Biochemist: How does a small helical protein grip a site made mostly of loops, where greasy aromatic rings sit among charged side chains and exposed backbone? The target is a bacterial oxidoreductase of the aldo/keto reductase family.

Target sequence: MRHVVSLYNGIEMPLVGLGVFKTNDQKEMDNAVRYALEAGYRSFDTAQMYQNEHILGESLRRLDIVRSDVFLTSKLDNPNQGYDKALLSFEESLRKLKTDYLDLFLIHWPGQKRSRLIESWRALERLHKEGRIRAIGVSNCMKRHLQWMAEDCDVMPAVNQIERHPLLNQNGLAQWCTQRGIQVEAWGPLVRGSFDFPQIREMAARYGKTPAQIILRWNVQSGYAVIPKSVHRDRIFENIDLFDFALDEADMRAIDAMDTGGRTSFDPETFDF

Starting 76-residue minibinder: MSESERLLEELRREFVEAWEAYKEAKARASSPEERKEAMKRFTSRLMSAFKRLKERSNEETAKEGWHMMFEFFDRH

This is the structural model for those sequences.
């Protein structure tokens, strides 16, 4: 994969990764990973919460992947937050994924308990220092959560993975992160399947692309990584075919203007566990 | 059925009720603000139901309830 971004510590992260949420069948995962590698993906995003790390790990083993050729991400599940719990569950993730290190490990949700978030992050800082994780980051963190970490911790997140799509672009947060060397990665870019927007369809026709490609390109062209999810070969190939066109400035602004604050999931400012 | 199974079945029923109310509110919504408020009420009801289960259950059942809430929300 030649389309990467450099994290602040020099690690290269592919701009397009395969999200494997809800891929819980071994044969289905084997096929999705094979299609993704064929299409040029070199980044895979899972989580402890998805309960499929062992399935993804087995697929990578079956395909005889050179470990250093892929960028592998997992995430600390909410019940596993806390210093000791994070350390223990990380070892379990490595065992399931059949690897001795991760490229990126994220705290999945910040919650509302400052001390729990900080203790979880200190575990990730230790694992990072020990070389077990090449880059450490967070997901669903707002400015408030990141400021807690800036005040109490030694290492700032390399990545913040957030919900980002035309109805919820979070440009203020994304710019705030970028200014501080925190790479934004968009989850849910295709609006949980509700992405049939007239403006996007019109653009797709003009550019000779699909509505999904327009939205994914908008994210990437804004400077953000994406992790679209599919197990279907045609979608997997389509979702990475983003680098033979560019949206003009007016179209980028038009997509930015579609924002309604339309979250499709929990609000990180209030969600706790 | 066990107490854990009973508590988890109650949680699922509360999720279904919250979802049905959300669908009705979304259908009546005439603005982005109303749709956003409908989603906020839905996620608040899911969180409240999970919190009640967590207070009444052991750690393993609470973890299962958490995964059930995540799966329910993502499916709907």
């Amino acid at each position: 994969m030649r389309h990467v971004v450099s994290l602040y510590n020099g690690i290269e992260m592919p701009l397009v990764g395969l999200g494997v949420f809800k891929t819980n069948d071994q044969k289905e995962m084997d096929n999705a990973v094979r299609y993704a590698l064929e299409a040029g993906y070199r980044s895979f995003d899972t989580a402890q919460m998805y309960q499929n790390e062992h399935i993804l790990g087995e697929s990578l083993r079956r395909l005889d992947i050179v470990r250093s050729d892929v960028f592998l991400t997992s995430k600390l599940d909410n019940p596993n937050q806390g210093y000791d719990k994070a350390l223990l569950s990380f070892e379990e993730s490595l065992r399931k994924l059949k690897t001795d290190y991760l490229d990126l490990f994220l705290i999945h949700w910040p919650g509302q308990k400052r001390s729990r978030l900080i203790e979880s992050w200190r575990a990730l800082e230790r694992l990072h220092k020990e070389g077990r994780i090449r880059a450490i980051g967070v997901s669903n963190c707002m400015k408030r959560h990141l400021q807690w970490m800036a005040e109490d911790c030694d290492v700032m997140p390399a990545v913040n993975q957030i919900e980002r799509h035309p109805l919820l672009n979070q440009n203020g947060l994304a710019q705030w992160c970028t200014q501080r060397g925190i790479q934004v990665e968009a989850w849910g870019p295709l609006v949980r399947g509700s992405f049939d927007f007239p403006q996007i369809r019109e653009m797709a026709a003009r550019y000779g692309k699909t509505p999904a490609q327009i939205i994914l390109r908008w994210n990437v062209q804004s400077g953000y990584a994406v992790i679209p999810k599919s197990v279907h070969r045609d979608r997997i190939f389509e979702n990475i075919d983003l680098f033979d066109f560019a949206l003009d400035e007016a179209d980028m602004r038009a997509i930015d203007a579609m924002d309604t604050g339309g979250r499709t999931s929990f609000d990180p400012e209030t969600f706790d566990f | 059925m066990s107490e854990s199974e009973r508590l988890l079945e109650e949680l699922r029923r509360e999720f279904v009720e919250a979802w049905e109310a959300y669908k009705e509110a979304k259908a009546r919504a005439s603005s982005p603000e109303e749709r956003k408020e409908a989603m906020k009420r839905f996620t608040s009801r899911l969180m409240s139901a999970f919190k009640r289960l967590k207070e009444r259950s052991n750690e393993e059942t609470a973890k299962e309830g958490w995964h059930m809430m995540f799966e329910f929300f993502d499916r709907h």

Structural biologist: It has to cover the rings while giving nearby polar groups partners. The binder's second helix lies along the target's loop from Thr260 onward. Its third helix shares target Phe266 and Phe271 and reaches toward Phe21 and Pro79. All structures and binding effects here are computed predictions, not experimental findings.

Biochemist: The first candidate is Lys36→Arg, in the second helix.

Structural biologist: Predicted affinity is essentially unchanged. Lysine rests against target Gly261; arginine keeps that, touches Thr260 and hydrogen-bonds to its backbone. The extra bond brings no evident gain, so the starting design remains the baseline.

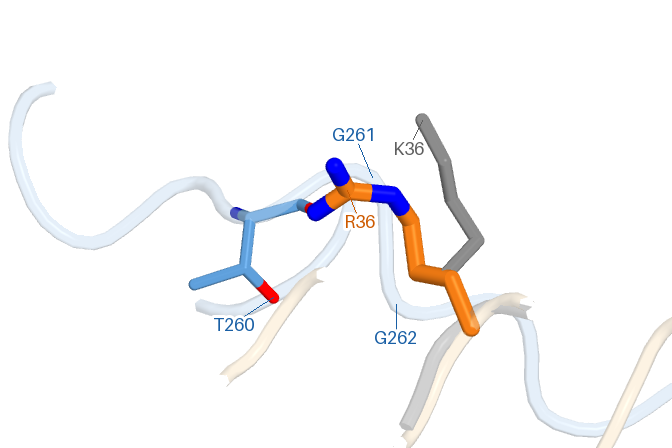
Lys36→Arg beside target Thr260, Gly261 and Gly262, with the old side chain gray, the new one orange and target residues blue. In every panel, a dashed line is a polar contact in that particular model; the description keeps to bonds found in a majority of the models.

Biochemist: And Arg75→Lys, in the third helix?

Structural biologist: It is predicted to be tolerated, without benefit. Arginine only grazes target Lys22, and lysine finds no lasting partner, so little seems at stake. Arginine stays.

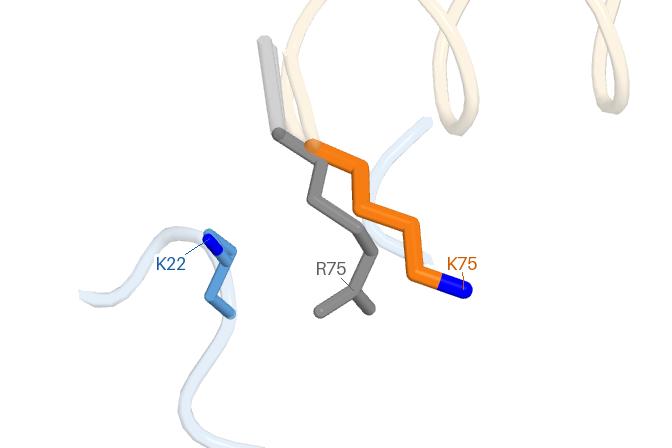
Arg75→Lys near target Lys22.

Biochemist: What about Met47→Gln + His76→Gln?

Structural biologist: That candidate is expected to be a stronger binder, and becomes the baseline. Met47, in the second helix, touches target Phe266 and Phe271. Glutamine keeps Phe271, and its amide hydrogen-bonds to the backbone of Asp272. Neither residue at 76, the binder's tip, holds a contact in this comparison, and binder Asp74 loses its salt bridge to target Arg192. The new bond is a plausible cause, but neither substitution is tested alone.

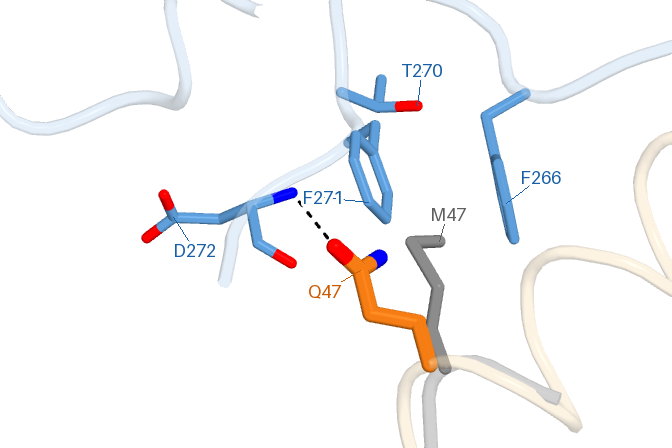
Met47→Gln with target Phe266, Thr270, Phe271 and Asp272.

Biochemist: Next comes Trp66→His, in the third helix.

Structural biologist: Predicted affinity increases, so histidine is carried forward. Tryptophan touches target Met49, Asn78, Pro79 and Phe271 and hydrogen-bonds to Asp77. Histidine touches just Asn78 and Pro79, bonding to Asn78. Its neighbors adjust: binder His67 gains a hydrogen bond to target Gln51, binder Phe70 trades target Phe21 and Tyr50 for Trp109 and Phe266, and binder Asp74 loses a salt bridge to target Lys22. The smaller polar ring may let the helix settle more comfortably.

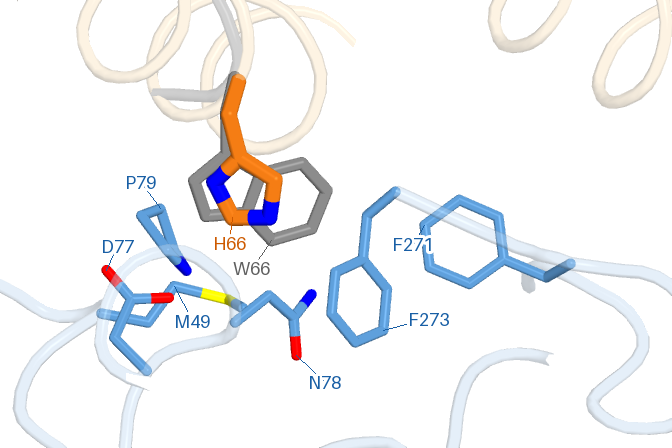
Trp66→His among target Met49, Asp77, Asn78, Pro79, Phe271 and Phe273.

Biochemist: Further along that helix, how does Phe73→Leu fare?

Structural biologist: It scores above the baseline in the predictions and replaces it. Phenylalanine lies against target Arg192, Thr264 and Ser265, whereas leucine meets Ser265 and Phe266. I infer that a more compact side chain fits better beside the Phe266 ring.

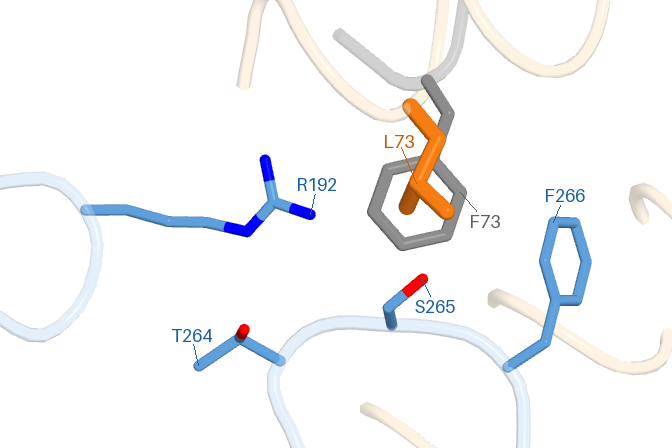
Phe73→Leu with target Arg192, Thr264, Ser265 and Phe266.

Biochemist: What does Phe50→Tyr do in the second helix?

Structural biologist: Predicted affinity holds level. Phenylalanine has no persistent partner here, while tyrosine reaches target Phe273. That added contact is not enough to change the baseline.

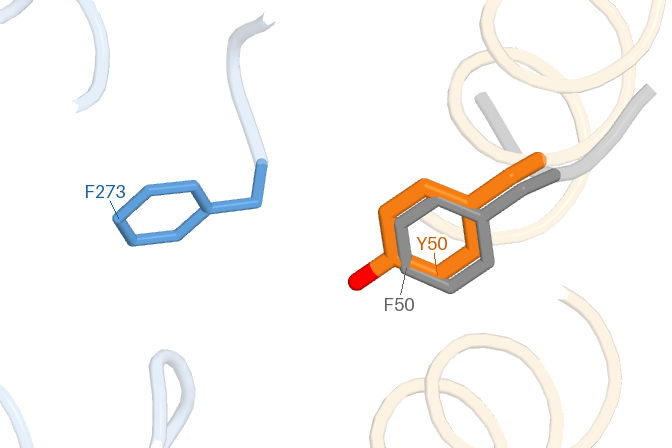
Phe50→Tyr beside target Phe273.

Biochemist: And Lys63→Ala, in the third?

Structural biologist: The candidate is expected to bind about as well. Alanine still touches target Pro79, suggesting that this contact needs neither lysine's length nor its charge. Binder Phe50 also picks up target Phe273. Lysine is retained.

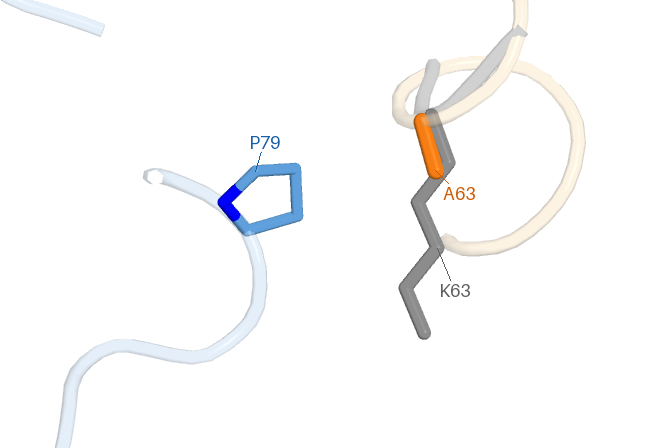
Lys63→Ala against target Pro79.

Biochemist: Then Glu59→Asp, a turn earlier?

Structural biologist: It is predicted to be neutral, and is not adopted. Glutamate forms a salt bridge with target Lys85, which the shorter aspartate loses. Water may compete well enough that the pairing is worth little.

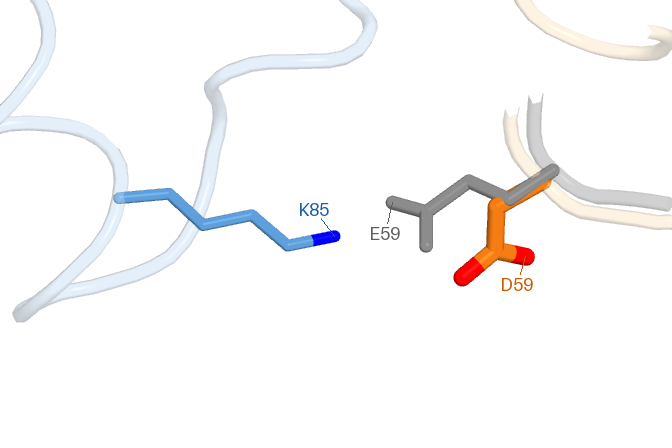
Glu59→Asp near target Lys85.

Biochemist: What about the opposite exchange, Asp74→Glu?

Structural biologist: Predicted affinity neither rises nor falls appreciably. In this baseline, aspartate touches target Phe21, makes a backbone hydrogen bond with Lys22 and again pairs with Arg192. Glutamate keeps Phe21 and the salt bridge, but leans on Lys22 without the hydrogen bond. Either acid seems to fit, and aspartate stays.

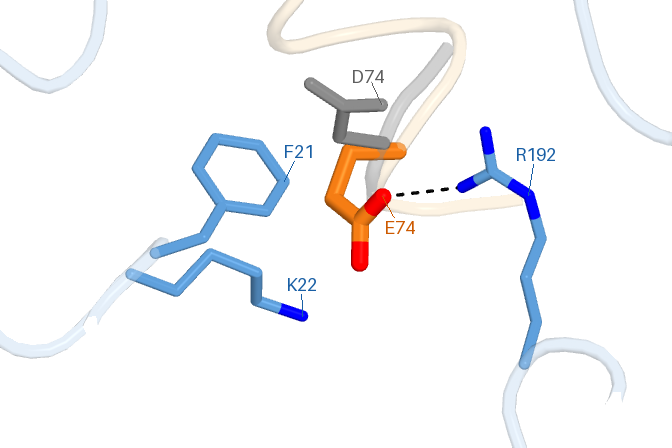
Asp74→Glu with target Phe21, Lys22 and Arg192.

Biochemist: Now Ala18→Ile + Pro32→Tyr + Lys51→Leu.

Structural biologist: Together they are predicted to be advantageous, giving a new baseline. Position 18, in the first helix, stays clear of the target. In the second helix, Pro32 touches only target Thr260, while tyrosine also reaches Leu167. At 51, lysine's contact with target Asp272 gives way to leucine's with Phe273. Binder Lys36 gains target Gly262 and a bond to the Thr260 backbone, and binder Gln47 nestles against Asp272. Covering more nonpolar surface may help, though no single substitution can take the credit.

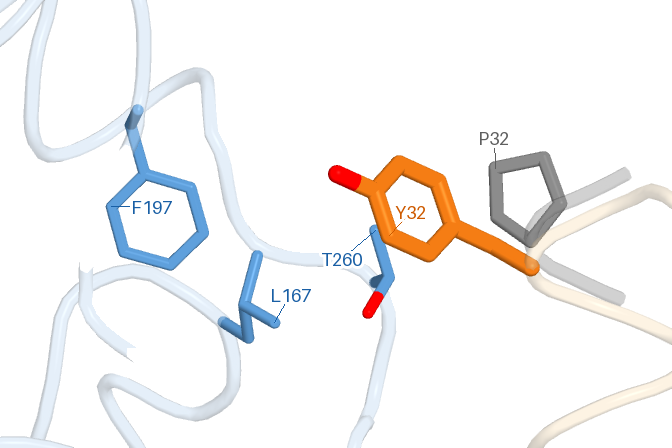
Pro32→Tyr with target Leu167, Phe197 and Thr260.

Biochemist: How about Leu51→Gln + Lys63→Glu + His66→Arg?

Structural biologist: Predicted affinity falls sharply, and the baseline stands. The binder's new Gln51 leaves target Phe273 and bonds to the Asp272 backbone. Glu63 still touches target Pro79, as does Arg66, but histidine's contact and hydrogen bond with Asn78 are gone. Binder Lys36, Gln47 and Phe50 also lose target Gly262, Asp272 and Phe273, respectively. Uncovering Phe273 and abandoning Asn78 could both matter, but the effects cannot be separated.

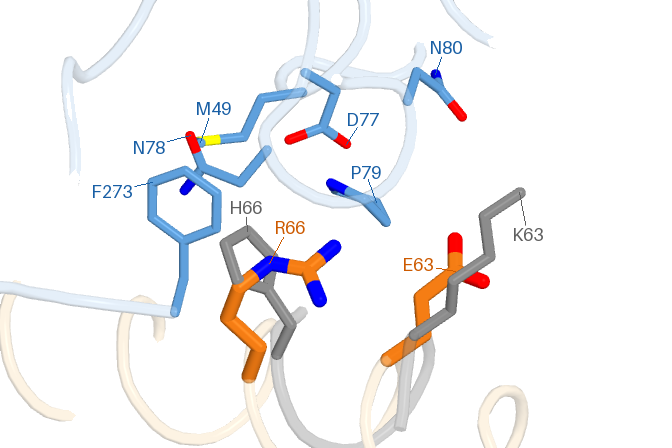
His66→Arg + Lys63→Glu near target Met49, Asp77, Asn78, Pro79, Asn80 and Phe273.

Biochemist: And Leu46→Ile + Gln47→Val + Met69→Phe?

Structural biologist: This is expected to be a much weaker binder, and is set aside. The original three residues together cover target Phe266 and Phe271, with Gln47 also bonding to the Asp272 backbone. The candidate has no reliably predicted placement, so its contacts cannot explain the result. Valine cannot supply that side-chain bond, and two beta-branched residues plus a rigid ring might disturb helix packing, but that is conjecture.

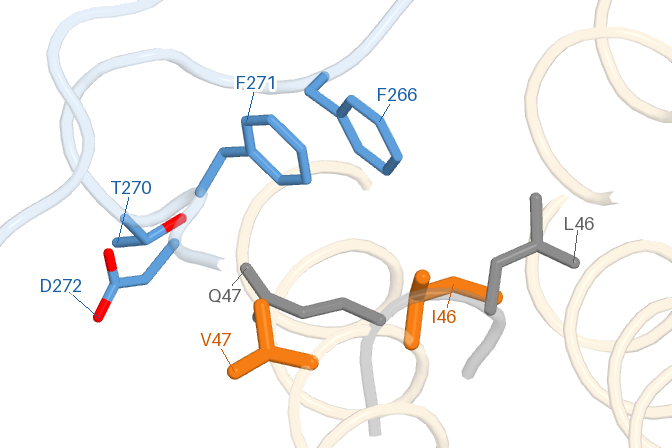
Gln47→Val + Leu46→Ile with target Phe266, Thr270, Phe271 and Asp272.

Biochemist: What happens with Leu73→His?

Structural biologist: It is predicted to score alongside the baseline, so leucine stays. Histidine keeps target Ser265 and Phe266 and adds a hydrogen bond to Ser265, which binder Thr43 now touches too. Meanwhile binder Gln47 loses a contact with target Asp272, and binder Asp74 its bridge to Arg192. Like leucine, histidine is smaller than phenylalanine, so size may count for more than polarity here.

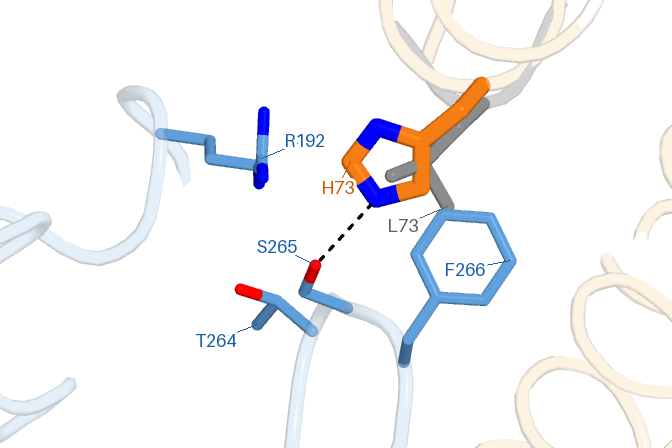
Leu73→His with target Arg192, Thr264, Ser265 and Phe266.

Biochemist: And His67→Asn, in the same helix?

Structural biologist: Predicted affinity is about the same, and histidine is kept. It rests on target Gln51 and hydrogen-bonds to it, whereas asparagine merely brushes Gln51 and Asp77. Binder Gln47 again loosens against target Asp272. Histidine's bond appears dispensable.

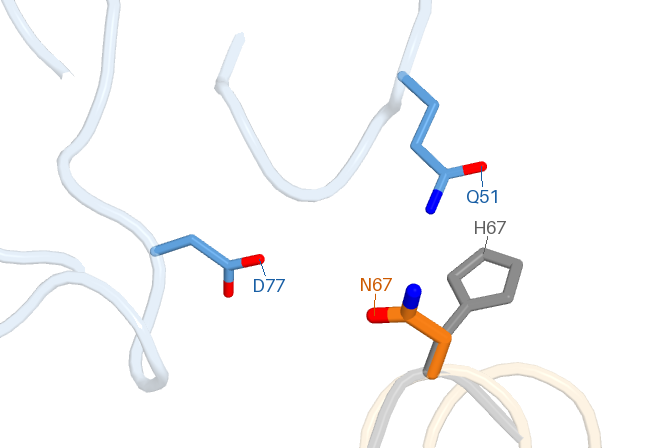
His67→Asn near target Gln51 and Asp77.

Biochemist: What of Phe50→Tyr + Glu59→Gly + Asp74→Gly?

Structural biologist: The set is predicted to be tolerated, with no gain, so the baseline holds. Tyrosine touches target Phe273, as phenylalanine now does. The glycines give up the salt bridges to target Lys85 and Arg192, and position 74 keeps only its backbone bond with Lys22. Binder Gln47 also sheds a contact with target Asp272. Both acids look inessential, although compensation within the set is possible.

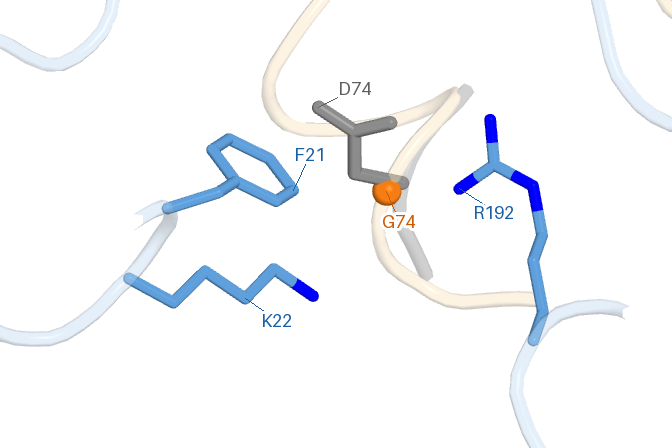
Asp74→Gly with target Phe21, Lys22 and Arg192.

Biochemist: And Leu51→Met + Met69→Leu?

Structural biologist: Predicted affinity shows no clear change, and neither is carried forward. Position 51 still covers target Phe273, and 69 still covers Phe266 and Phe271, though binder Lys36 loses target Gly262 and binder Leu46 loses Phe266. These similarly sized nonpolar side chains seem able to stand in for each other.

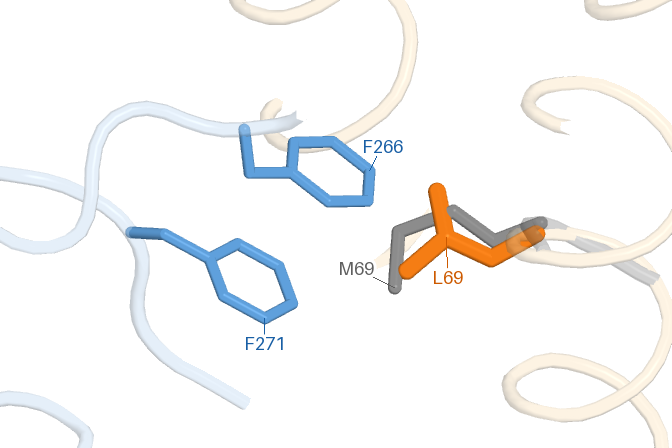
Met69→Leu against target Phe266 and Phe271.

Biochemist: Which design comes out best overall?

Structural biologist: The one carrying Ala18→Ile + Pro32→Tyr + Met47→Gln + Lys51→Leu + Trp66→His + Phe73→Leu + His76→Gln. It is expected to be a far stronger binder than the starting design, and its interface is modelled with confidence.

Its sequence is: MSESERLLEELRREFVEIWEAYKEAKARASSYEERKEAMKRFTSRLQSAFLRLKERSNEETAKEGHHMMFEFLDRQ

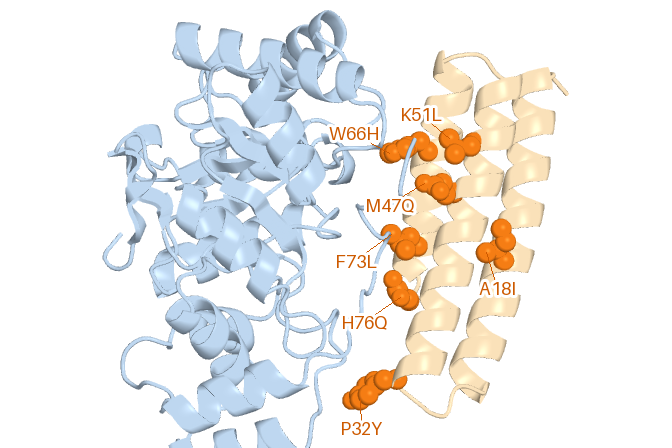
The whole final complex, with the target pale blue, the binder pale orange and side chains that differ from the start as orange spheres.

Biochemist: So what does this target want from a binder?

Structural biologist: The predictions favor nonpolar cover for its phenylalanines. Binder Leu46, Met69, Phe70 and Leu73 gather around target Phe266, with 69 and 70 also meeting Phe271, while binder Phe50 and Leu51 cover Phe273. Binder Tyr32 extends the interface to target Leu167, and binder Gln47 offers an amide to the Asp272 backbone, though both arrive with other substitutions.

The clearest single preferences are for modest size: histidine over tryptophan at binder position 66, beside target Asn78, and leucine over phenylalanine at 73, where histidine also serves. Extra hydrogen bonds do not guarantee a predicted gain, and the salt bridges from 59 and 74 seem optional. The predictions argue against combining Gln51, Glu63 and Arg66 in the binder, or Ile46, Val47 and Phe69, without showing which member of either set does the harm.